Recognition of a terminal tyrosine and its neighbouring helices in a rubrerythrin-like protein

A tyrosine ends the chain of the target, a rubrerythrin diiron-binding domain-containing protein from an unclassified Spirochaetota bacterium. Its ring sits just beyond a helix bearing isoleucine and alanine side chains, with charged and amide groups nearby. The binder facing this site is a helical miniprotein of 65 residues. All structures and effects described here come from computation, not measurement.

Target sequence: MDLSKFRIDEVYQFAVAIEQGGFDFYEKLIQASDNTRVKNELKFLRDEEAQHKAFFQGELRKKGQSEAALGPGLDKVLQEEFVRPMEEFYRGAKVGKTAEALRFGIAVEQKTIDFYGDLRKQSQDEAFLKDLDAIIAEEKKHKQKLNIILAY

Starting binder sequence: NKYAQLRREENRVVEERGGATEEQRDRIFDAFEASVNEITARGNTEASDADLRAYADAVRRILDD

Folding the sequences together gives this model.
Amino acid sequence: MDLSKFRIDEVYQFAVAIEQGGFDFYEKLIQASDNTRVKNELKFLRDEEAQHKAFFQGELRKKGQSEAALGPGLDKVLQEEFVRPMEEFYRGAKVGKTAEALRFGIAVEQKTIDFYGDLRKQSQDEAFLKDLDAIIAEEKKHKQKLNIILAY
Amino acid sequence: NKYAQLRREENRVVEERGGATEEQRDRIFDAFEASVNEITARGNTEASDADLRAYADAVRRILDD
């Protein structure tokens, strides 16, 4: 997706929303799991999502903002690619079906990785890119961890 | 893929030894994750024969310990 046509503050707010969605998703998986080892792995992933959210909130604060409104274009992407699929997943009561829940999480992590890859293309700020690359690496590790849990 | 290949080797070794305790299963999970991470770090989507043998040996050591 070409992010250059959006305001950077709404792009950061979009990232905040994605990370909040990921936090909430892992929270639901934790509540549904009856395996202590898996719960602890998921708690670590949840907590990293919170750190990623805080990073983008920090970028908004550097601009003098606590939040930003999404324009209709980026809001439509958020609704179609993240919010609506998440609502459909929860409505289907699939959280209790561990393999389906893990596969859904893997797909959401991939969308997040793709979005941050697109964001990466829009910045020349060396410090921001360093932190963004660390976040992308962590999201890739989240996807790998979900695959490991799914396989086991 | 590497996940299925490693799990198949693990299941074979565990069956050979008549099962695993909960503590042994936790240690096997750690070994599985380490094997997946090593294969992935090389950019591979599949385990080699050497990867499978090394993992099977790690599982045997855990079960025989």
């Amino acid at each position: 997706m070409d992010l250059s046509k959006f305001r950077i503050d709404e792009v950061y707010q979009f990232a905040v929303a994605i990370e909040q969605g990921g936090f909430d998703f892992y929270e639901k998986l934790i509540q549904a799991s009856d395996n202590t080892r898996v719960k602890n792995e998921l708690k670590f992933l949840r907590d990293e999502e919170a750190q990623h959210k805080a990073f983008f909130q920090g970028e908004l604060r550097k601009k003098g903002q606590s939040e930003a409104a999404l324009g209709p274009g980026l809001d439509k992407v958020l609704q179609e690619e993240f919010v609506r699929p998440m609502e459909e997943f929860y409505r289907g009561a699939k959280v209790g079906k561990t393999a389906e829940a893990l596969r859904f999480g893997i797909a959401v992590e991939q969308k997040t990785i793709d979005f941050y890859g697109d964001l990466r293309k829009q910045s020349q700020d060396e410090a921001f890119l360093k932190d963004l690359d660390a976040i992308i690496a962590e999201e890739k590790k989240h996807k790998q961890k979900l695959n490991i849990i799914l396989a086991y | 893929n590497k996940y299925a290949q490693l799990r198949r080797e693990e299941n074979r070794v565990v069956e050979e030894r008549g099962g695993a305790t909960e503590e042994q299963r936790d240690r096997i999970f750690d070994a599985f994750e380490a094997s997946v991470n090593e294969i992935t770090a090389r950019g591979n989507t599949e385990a080699s024969d050497a990867d499978l043998r090394a993992y099977a040996d790690a599982v045997r050591r855990i079960l025989d310990d």

The binder's first helix meets target N147, A151 and Y152, while its second runs across target R37, Q144, K145, I148, A151 and Y152. Each variant is made from, and compared with, the best design so far, called the parent sequence.

F29Q+V36G changes two residues of the binder's second helix: F29 lies against target R37, I148 and Y152, and V36 against Q144 and I148. The pair yields a binder predicted to grip far less firmly than the parent sequence, and it cannot be placed reliably on the target. Both substitutions remove nonpolar surface, and glycine may also loosen the helix, but their effects cannot be separated.

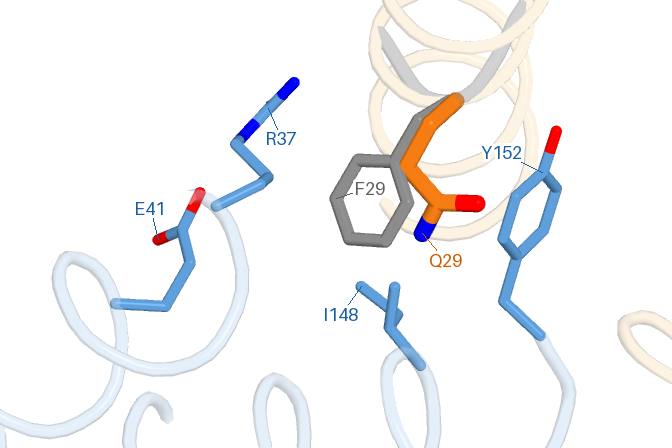
F29Q laid onto the parent's pose near target R37, E41, I148 and Y152, with the old side chain gray, the new one orange and target residues blue. Only one of the repeated predictions is pictured each time, with dashes for its possible hydrogen bonds; the text follows the consensus of the predictions, so the two can differ.

Consider F32M+T40V+T45D. Binder F32 touches target I148, A151 and Y152, T40 hydrogen-bonds to target Q144, and T45 lies in a loop without lasting contact. Predicted affinity is raised, and this variant becomes the parent sequence. M32 keeps I148 and A151, V40 only grazes Q144, and D45 stays clear. Binder F29 now also reaches target E41 and K145, while binder E10 leaves Y152 and binder E33 is no longer close to the like-charged E41. Flexible methionine may let the helix settle better, though the gain belongs to the three together.

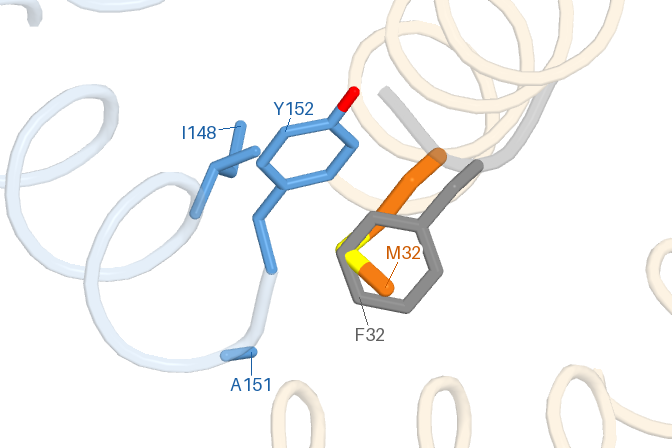
F32M beside target I148, A151 and Y152.

R7S+R25V+D30R replaces three charged binder residues. R7 touches target A151 and Y152 and hydrogen-bonds to the A151 backbone, R25 rests on Y152, and D30 forms a salt bridge with target R37. Carrying these substitutions, the binder forms a far weaker predicted interaction, with no dependable docking arrangement. Setting an arginine opposite R37 could turn attraction into repulsion, and shortening the other two side chains may add to the loss.

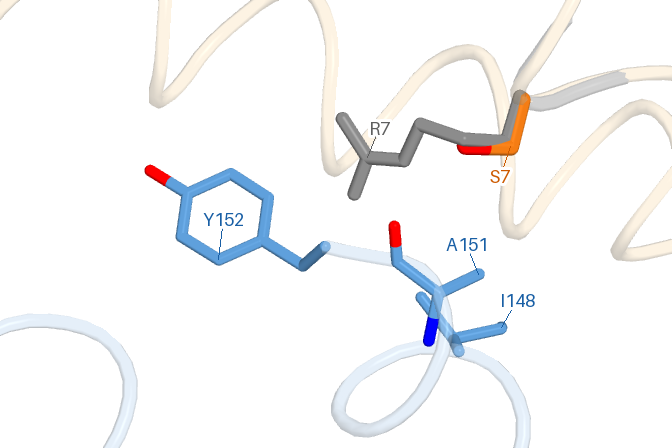
R7S laid onto the parent's pose near target I148, A151 and Y152.

R7H+E33Q alters the same binder arginine along with E33, which pairs with target K145 and touches I148. Against the parent sequence, it likely loses on binding by a wide margin, and its position on the target is uncertain. Histidine lacks arginine's reach and glutamine cannot form a salt bridge; either could matter.

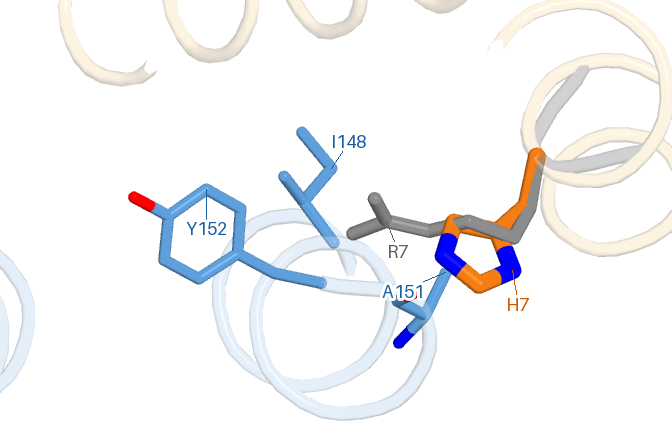
R7H laid onto the parent's pose near target I148, A151 and Y152.

F29Y adds a hydroxyl to a binder ring now surrounded by target R37, E41, K145, I148, I149 and Y152. It yields a binder expected to grip less firmly. Tyrosine keeps all these neighbours except K145, and binder E33 again comes close to target E41. The enclosed site may have little room for a hydroxyl, forcing a shift that brings two negative charges together.

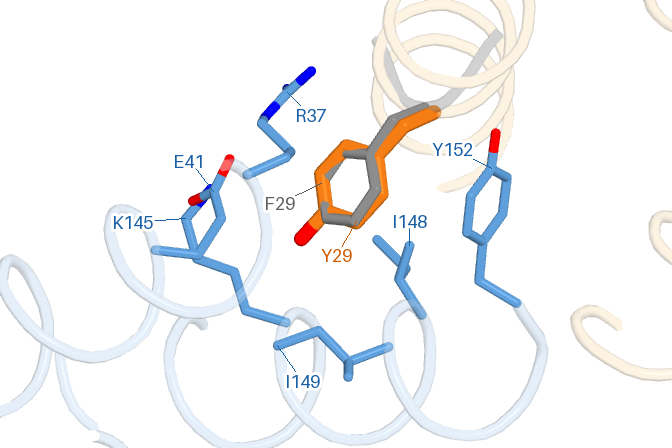
F29Y among target R37, E41, K145, I148, I149 and Y152.

Consider E10I, in the binder's first helix, where the glutamate no longer makes a steady target contact. Predicted affinity is raised greatly, and the substitution joins the parent sequence. I10 lies against target Y152, and binder M32 now reaches that tyrosine too, while binder R7 gives it up. A branched hydrocarbon probably covers the aromatic ring better than a carboxylate, which is costly to withdraw from water.

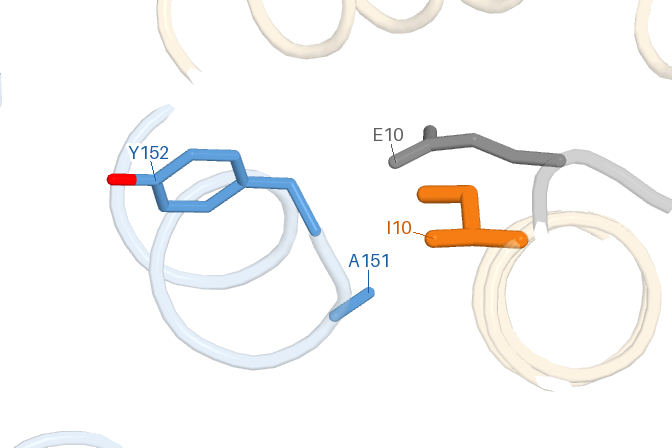
E10I beside target A151 and Y152.

D30Y replaces the binder aspartate that pairs with target R37. With this substitution, the modelled interaction is far weaker than that of the parent sequence. Y30 hydrogen-bonds to target E41, but the salt bridge is gone, as is a hydrogen bond from the backbone of binder D26 to R37. One neutral hydrogen bond apparently cannot replace these two links to the arginine.

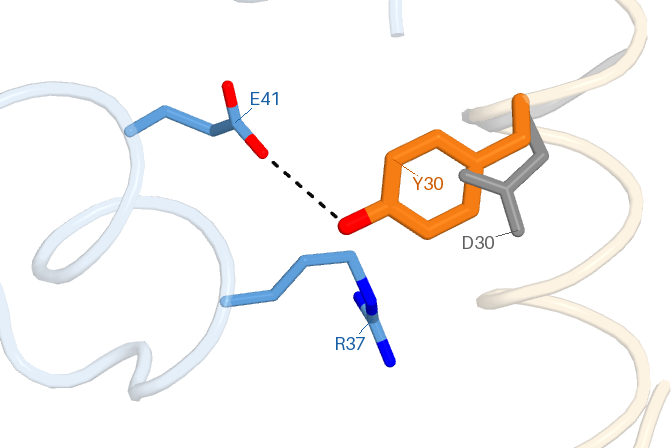
D30Y beside target R37 and E41.

Y3P+E22V+F29R changes binder Y3, which touches target Q144, N147 and I148; E22, which grazes target T36; and F29, in its six-residue cradle. This variant likely loses heavily on binding, and no trustworthy complex emerges. Proline can disturb the first helix, and arginine at 29 would put a positive charge near target R37 and K145, although no substitution is tested alone here.

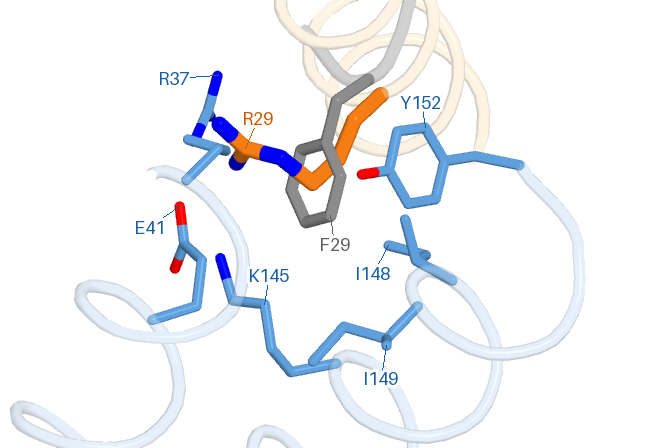
F29R laid onto the parent's pose among target R37, E41, K145, I148, I149 and Y152.

M32F restores the original residue where the binder's methionine touches target I148, A151 and Y152. It yields a binder predicted to grip far less firmly. Phenylalanine reaches the same three residues, but binder I10 loses Y152. The rigid ring may keep the tyrosine from nestling against both side chains. This isolates a preference for methionine, at least with I10 present.

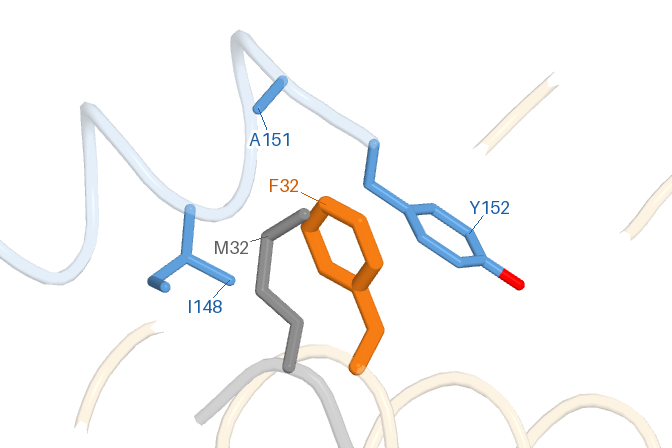
M32F beside target I148, A151 and Y152.

Consider R7S alone, at a point where the binder arginine touches only target A151. Computed affinity is lowered sharply. Serine keeps that contact and even hydrogen-bonds to the A151 backbone, yet binder I10 again loses Y152. Arginine may help hold the first helix in position against the end of the target, something its short list of contacts does not reveal.

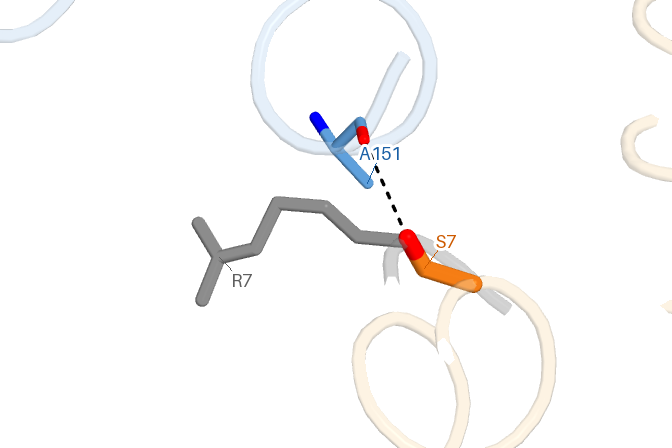
R7S beside target A151.

Y3E puts a carboxylate in place of the binder ring that spans target Q144, N147 and I148. Carrying it, the binder forms a much weaker predicted interaction. E3 retains N147 and I148, but both I10 and M32 of the binder lose Y152. The tyrosine at position 3 seems to support packing some distance away.

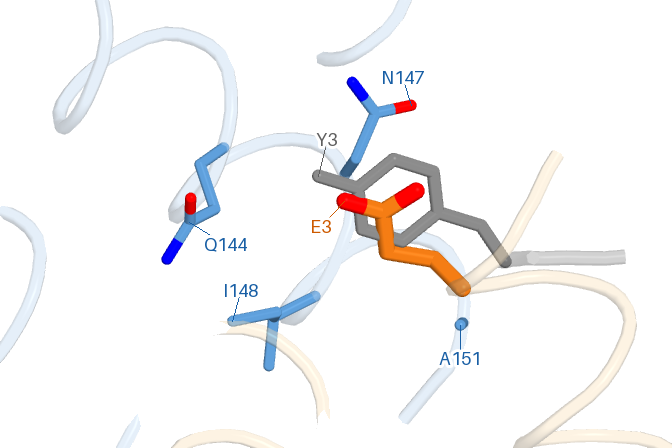
Y3E beside target Q144, N147, I148 and A151.

N44S+L63F changes a loop residue and a third-helix residue of the binder, neither in steady contact with the target. Against the parent sequence, it likely wins on binding, and both substitutions are carried forward. The new side chains also stay off the target, so contacts do not explain the gain. An effect on the binder's own fold is possible.

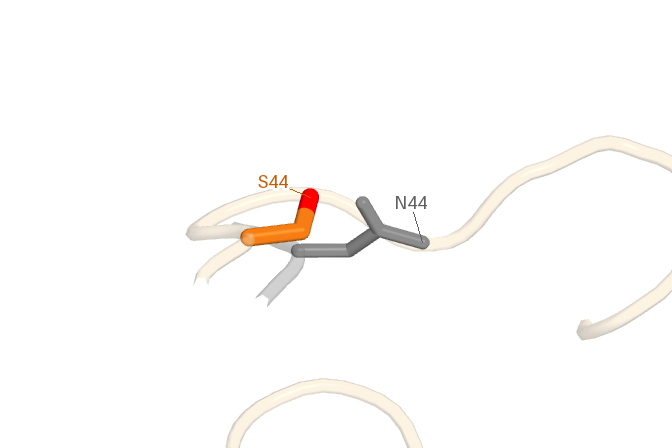
N44S, with no target residue near enough to be drawn.

V36A+N37I alters binder V36, which rests on target Q144 and I148, and binder N37, which hydrogen-bonds to target K141 and Q144. It yields a binder expected to grip far less firmly. Both new side chains merely brush Q144, while binder I10 loses Y152 and binder M32 loses I148. Alanine is probably too small to cover I148, and isoleucine cannot make the amide's hydrogen bonds; their shares of the loss are unknown.

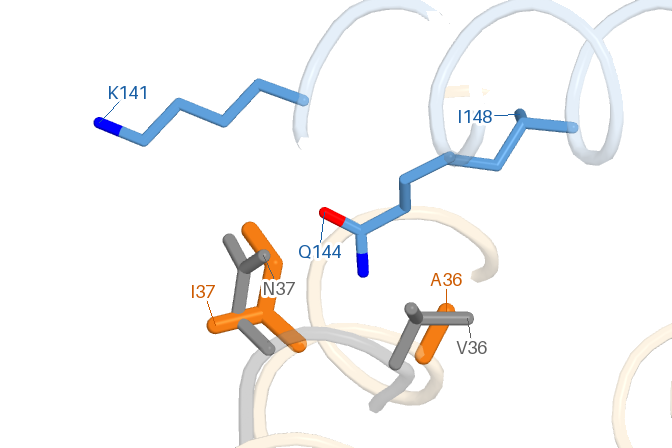
V36A and N37I beside target K141, Q144 and I148.

Consider V36K, which changes only the binder valine lying on target Q144 and I148. Predicted affinity falls steeply, and the binder finds no convincing placement. A long, charged side chain probably suits this close fit against isoleucine poorly. Together with the glycine and alanine variants, this suggests a need for compact nonpolar bulk.

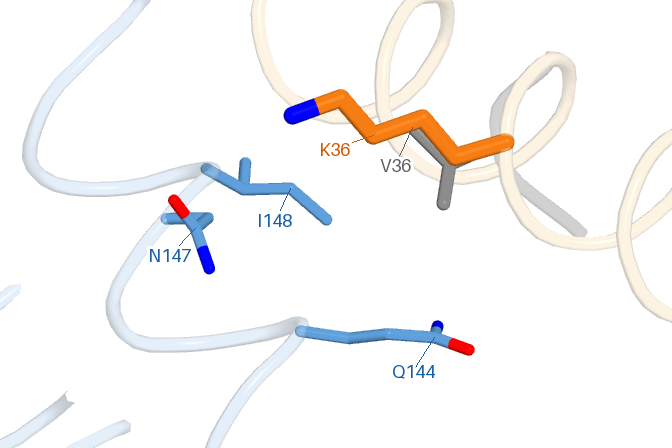
V36K laid onto the parent's pose near target Q144, N147 and I148.

R7Q+I10W replaces the binder residues touching target A151 and Y152, respectively. With both substitutions, the computed interaction is far weaker than that of the parent sequence. Q7 touches A151 and hydrogen-bonds to its backbone, and W10 reaches A151 and Y152, but binder M32 loses Y152. Tryptophan may crowd out the methionine, though the missing arginine could equally be responsible.

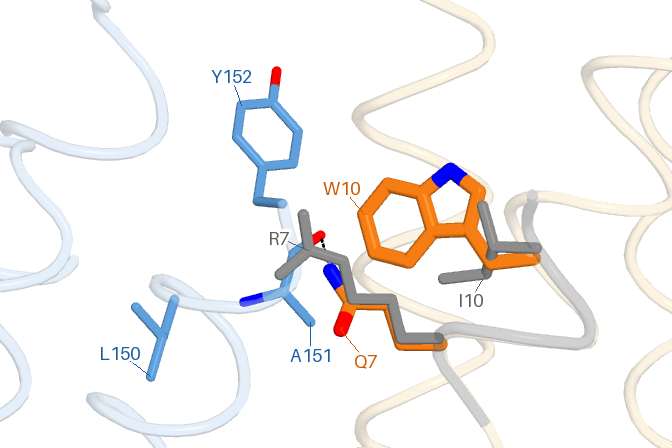
R7Q and I10W beside target L150, A151 and Y152.

Y3D+R7I+R25E removes the binder tyrosine on target N147 and I148, the arginine on A151, and the arginine that touches Y152 and hydrogen-bonds to its backbone. This variant likely loses on binding by a large margin. The binder docks differently: D3 has no lasting contact, I7 meets Y152, and E25 forms a salt bridge with target R37. These new contacts apparently do not make up for the original arrangement.

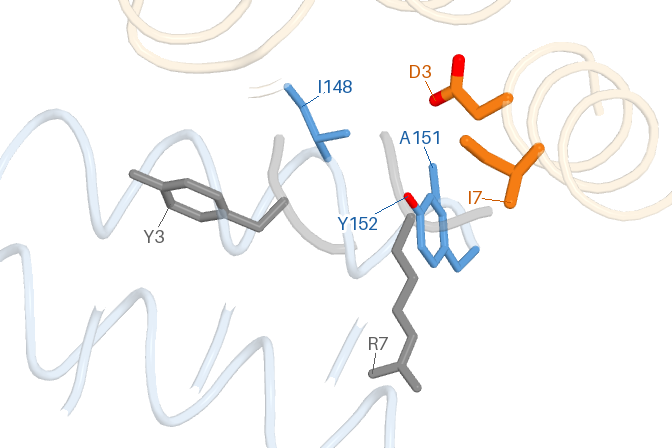
R7I and Y3D near target I148, A151 and Y152, with the parent binder laid onto the variant's pose.

Y3F removes only the hydroxyl from the binder ring lying against target N147 and I148. It yields a binder predicted to grip far less firmly. F3 touches Q144 and N147 but leaves I148; binder M32 loses Y152, and binder N37 loses its hydrogen bond to K141. New polar links from binder R25 to Y152 and binder D26 to target R37 do not compensate. The hydroxyl may help set the ring's position, although no hydrogen bond from it to the target is seen.

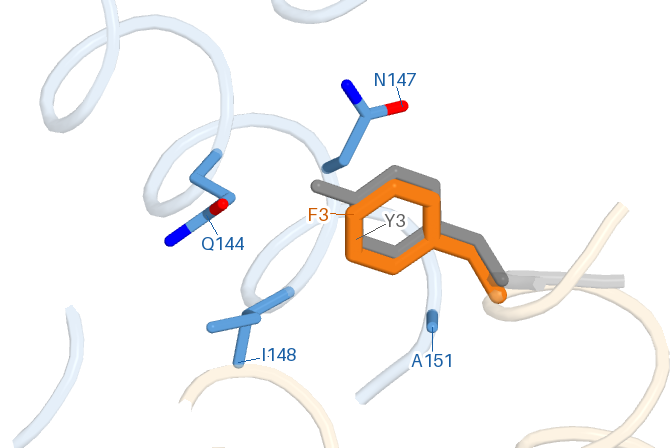
Y3F beside target Q144, N147, I148 and A151.

Consider R7F, which sets an aromatic ring where the binder arginine meets target A151. Modelled affinity is greatly lowered, and the complex is poorly defined. Bulk alone evidently does not replace arginine, whose length, flexibility and charge may all suit the target's chain end.

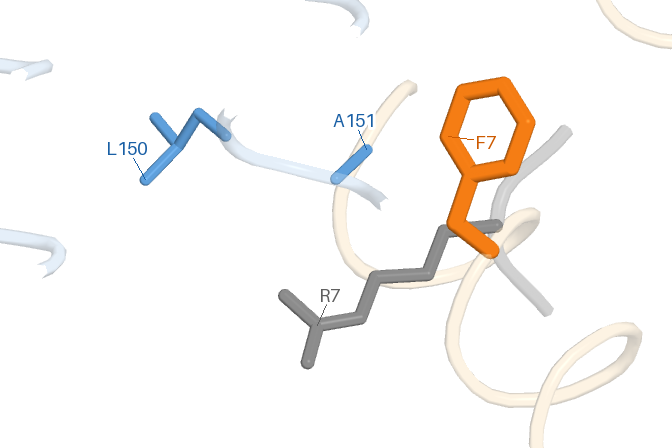
R7F beside target L150 and A151.

R7F+M32A+E33P combines that substitution with changes to binder M32, on target I148, A151 and Y152, and binder E33, on K145 and I148. Carrying all three, the binder forms a far weaker predicted interaction and has no reliable placement. R7F alone is already damaging, so the further costs of a shortened side chain at 32 and a mid-helix proline, though plausible, cannot be judged.

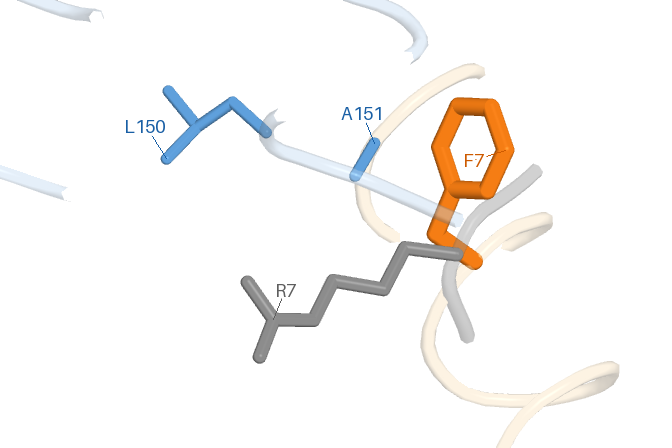
R7F laid onto the parent's pose near target L150 and A151.

The best design overall carries E10I+F32M+T40V+N44S+T45D+L63F. It is predicted to bind far better than the starting sequence, with a confidently modelled interface.

Best binder sequence: NKYAQLRREINRVVEERGGATEEQRDRIFDAMEASVNEIVARGSDEASDADLRAYADAVRRIFDD

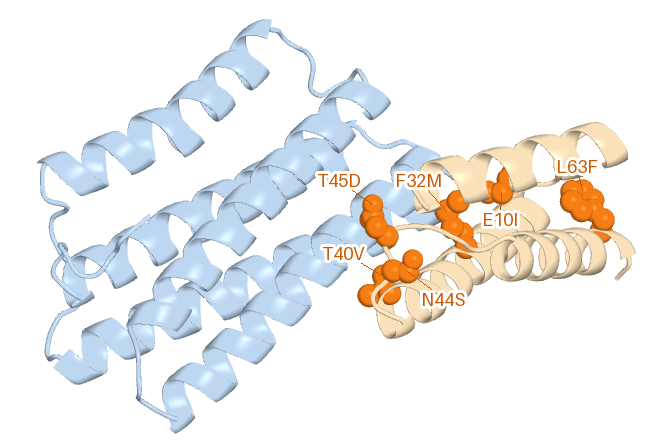
The whole final complex, with the target pale blue, the binder pale orange and side chains that differ from the start as orange spheres.

For this target, the predictions favor a closely fitted nonpolar cover over I148, A151 and Y152. On the binder, that means isoleucine at 10 and flexible methionine at 32 sharing the terminal tyrosine, phenylalanine at 29 between the target's helices, and compact valine at 36. Tyrosine at 3 and arginine at 7 are preferred to every replacement tried. Around this core, the predictions favor an acidic side chain at binder position 30 for target R37. Binder E33 opposite K145, R25 at Y152 and N37 at K141 and Q144 also appear worth keeping, although each is changed only in combination.

The predictions disfavor a hydroxyl or charge at 29, a rigid ring at 32 alongside I10, a charged or undersized residue at 36, and loss of the salt bridge at 30. A new hydrogen bond is repeatedly a poor trade when it comes with I10 or M32 losing contact with Y152.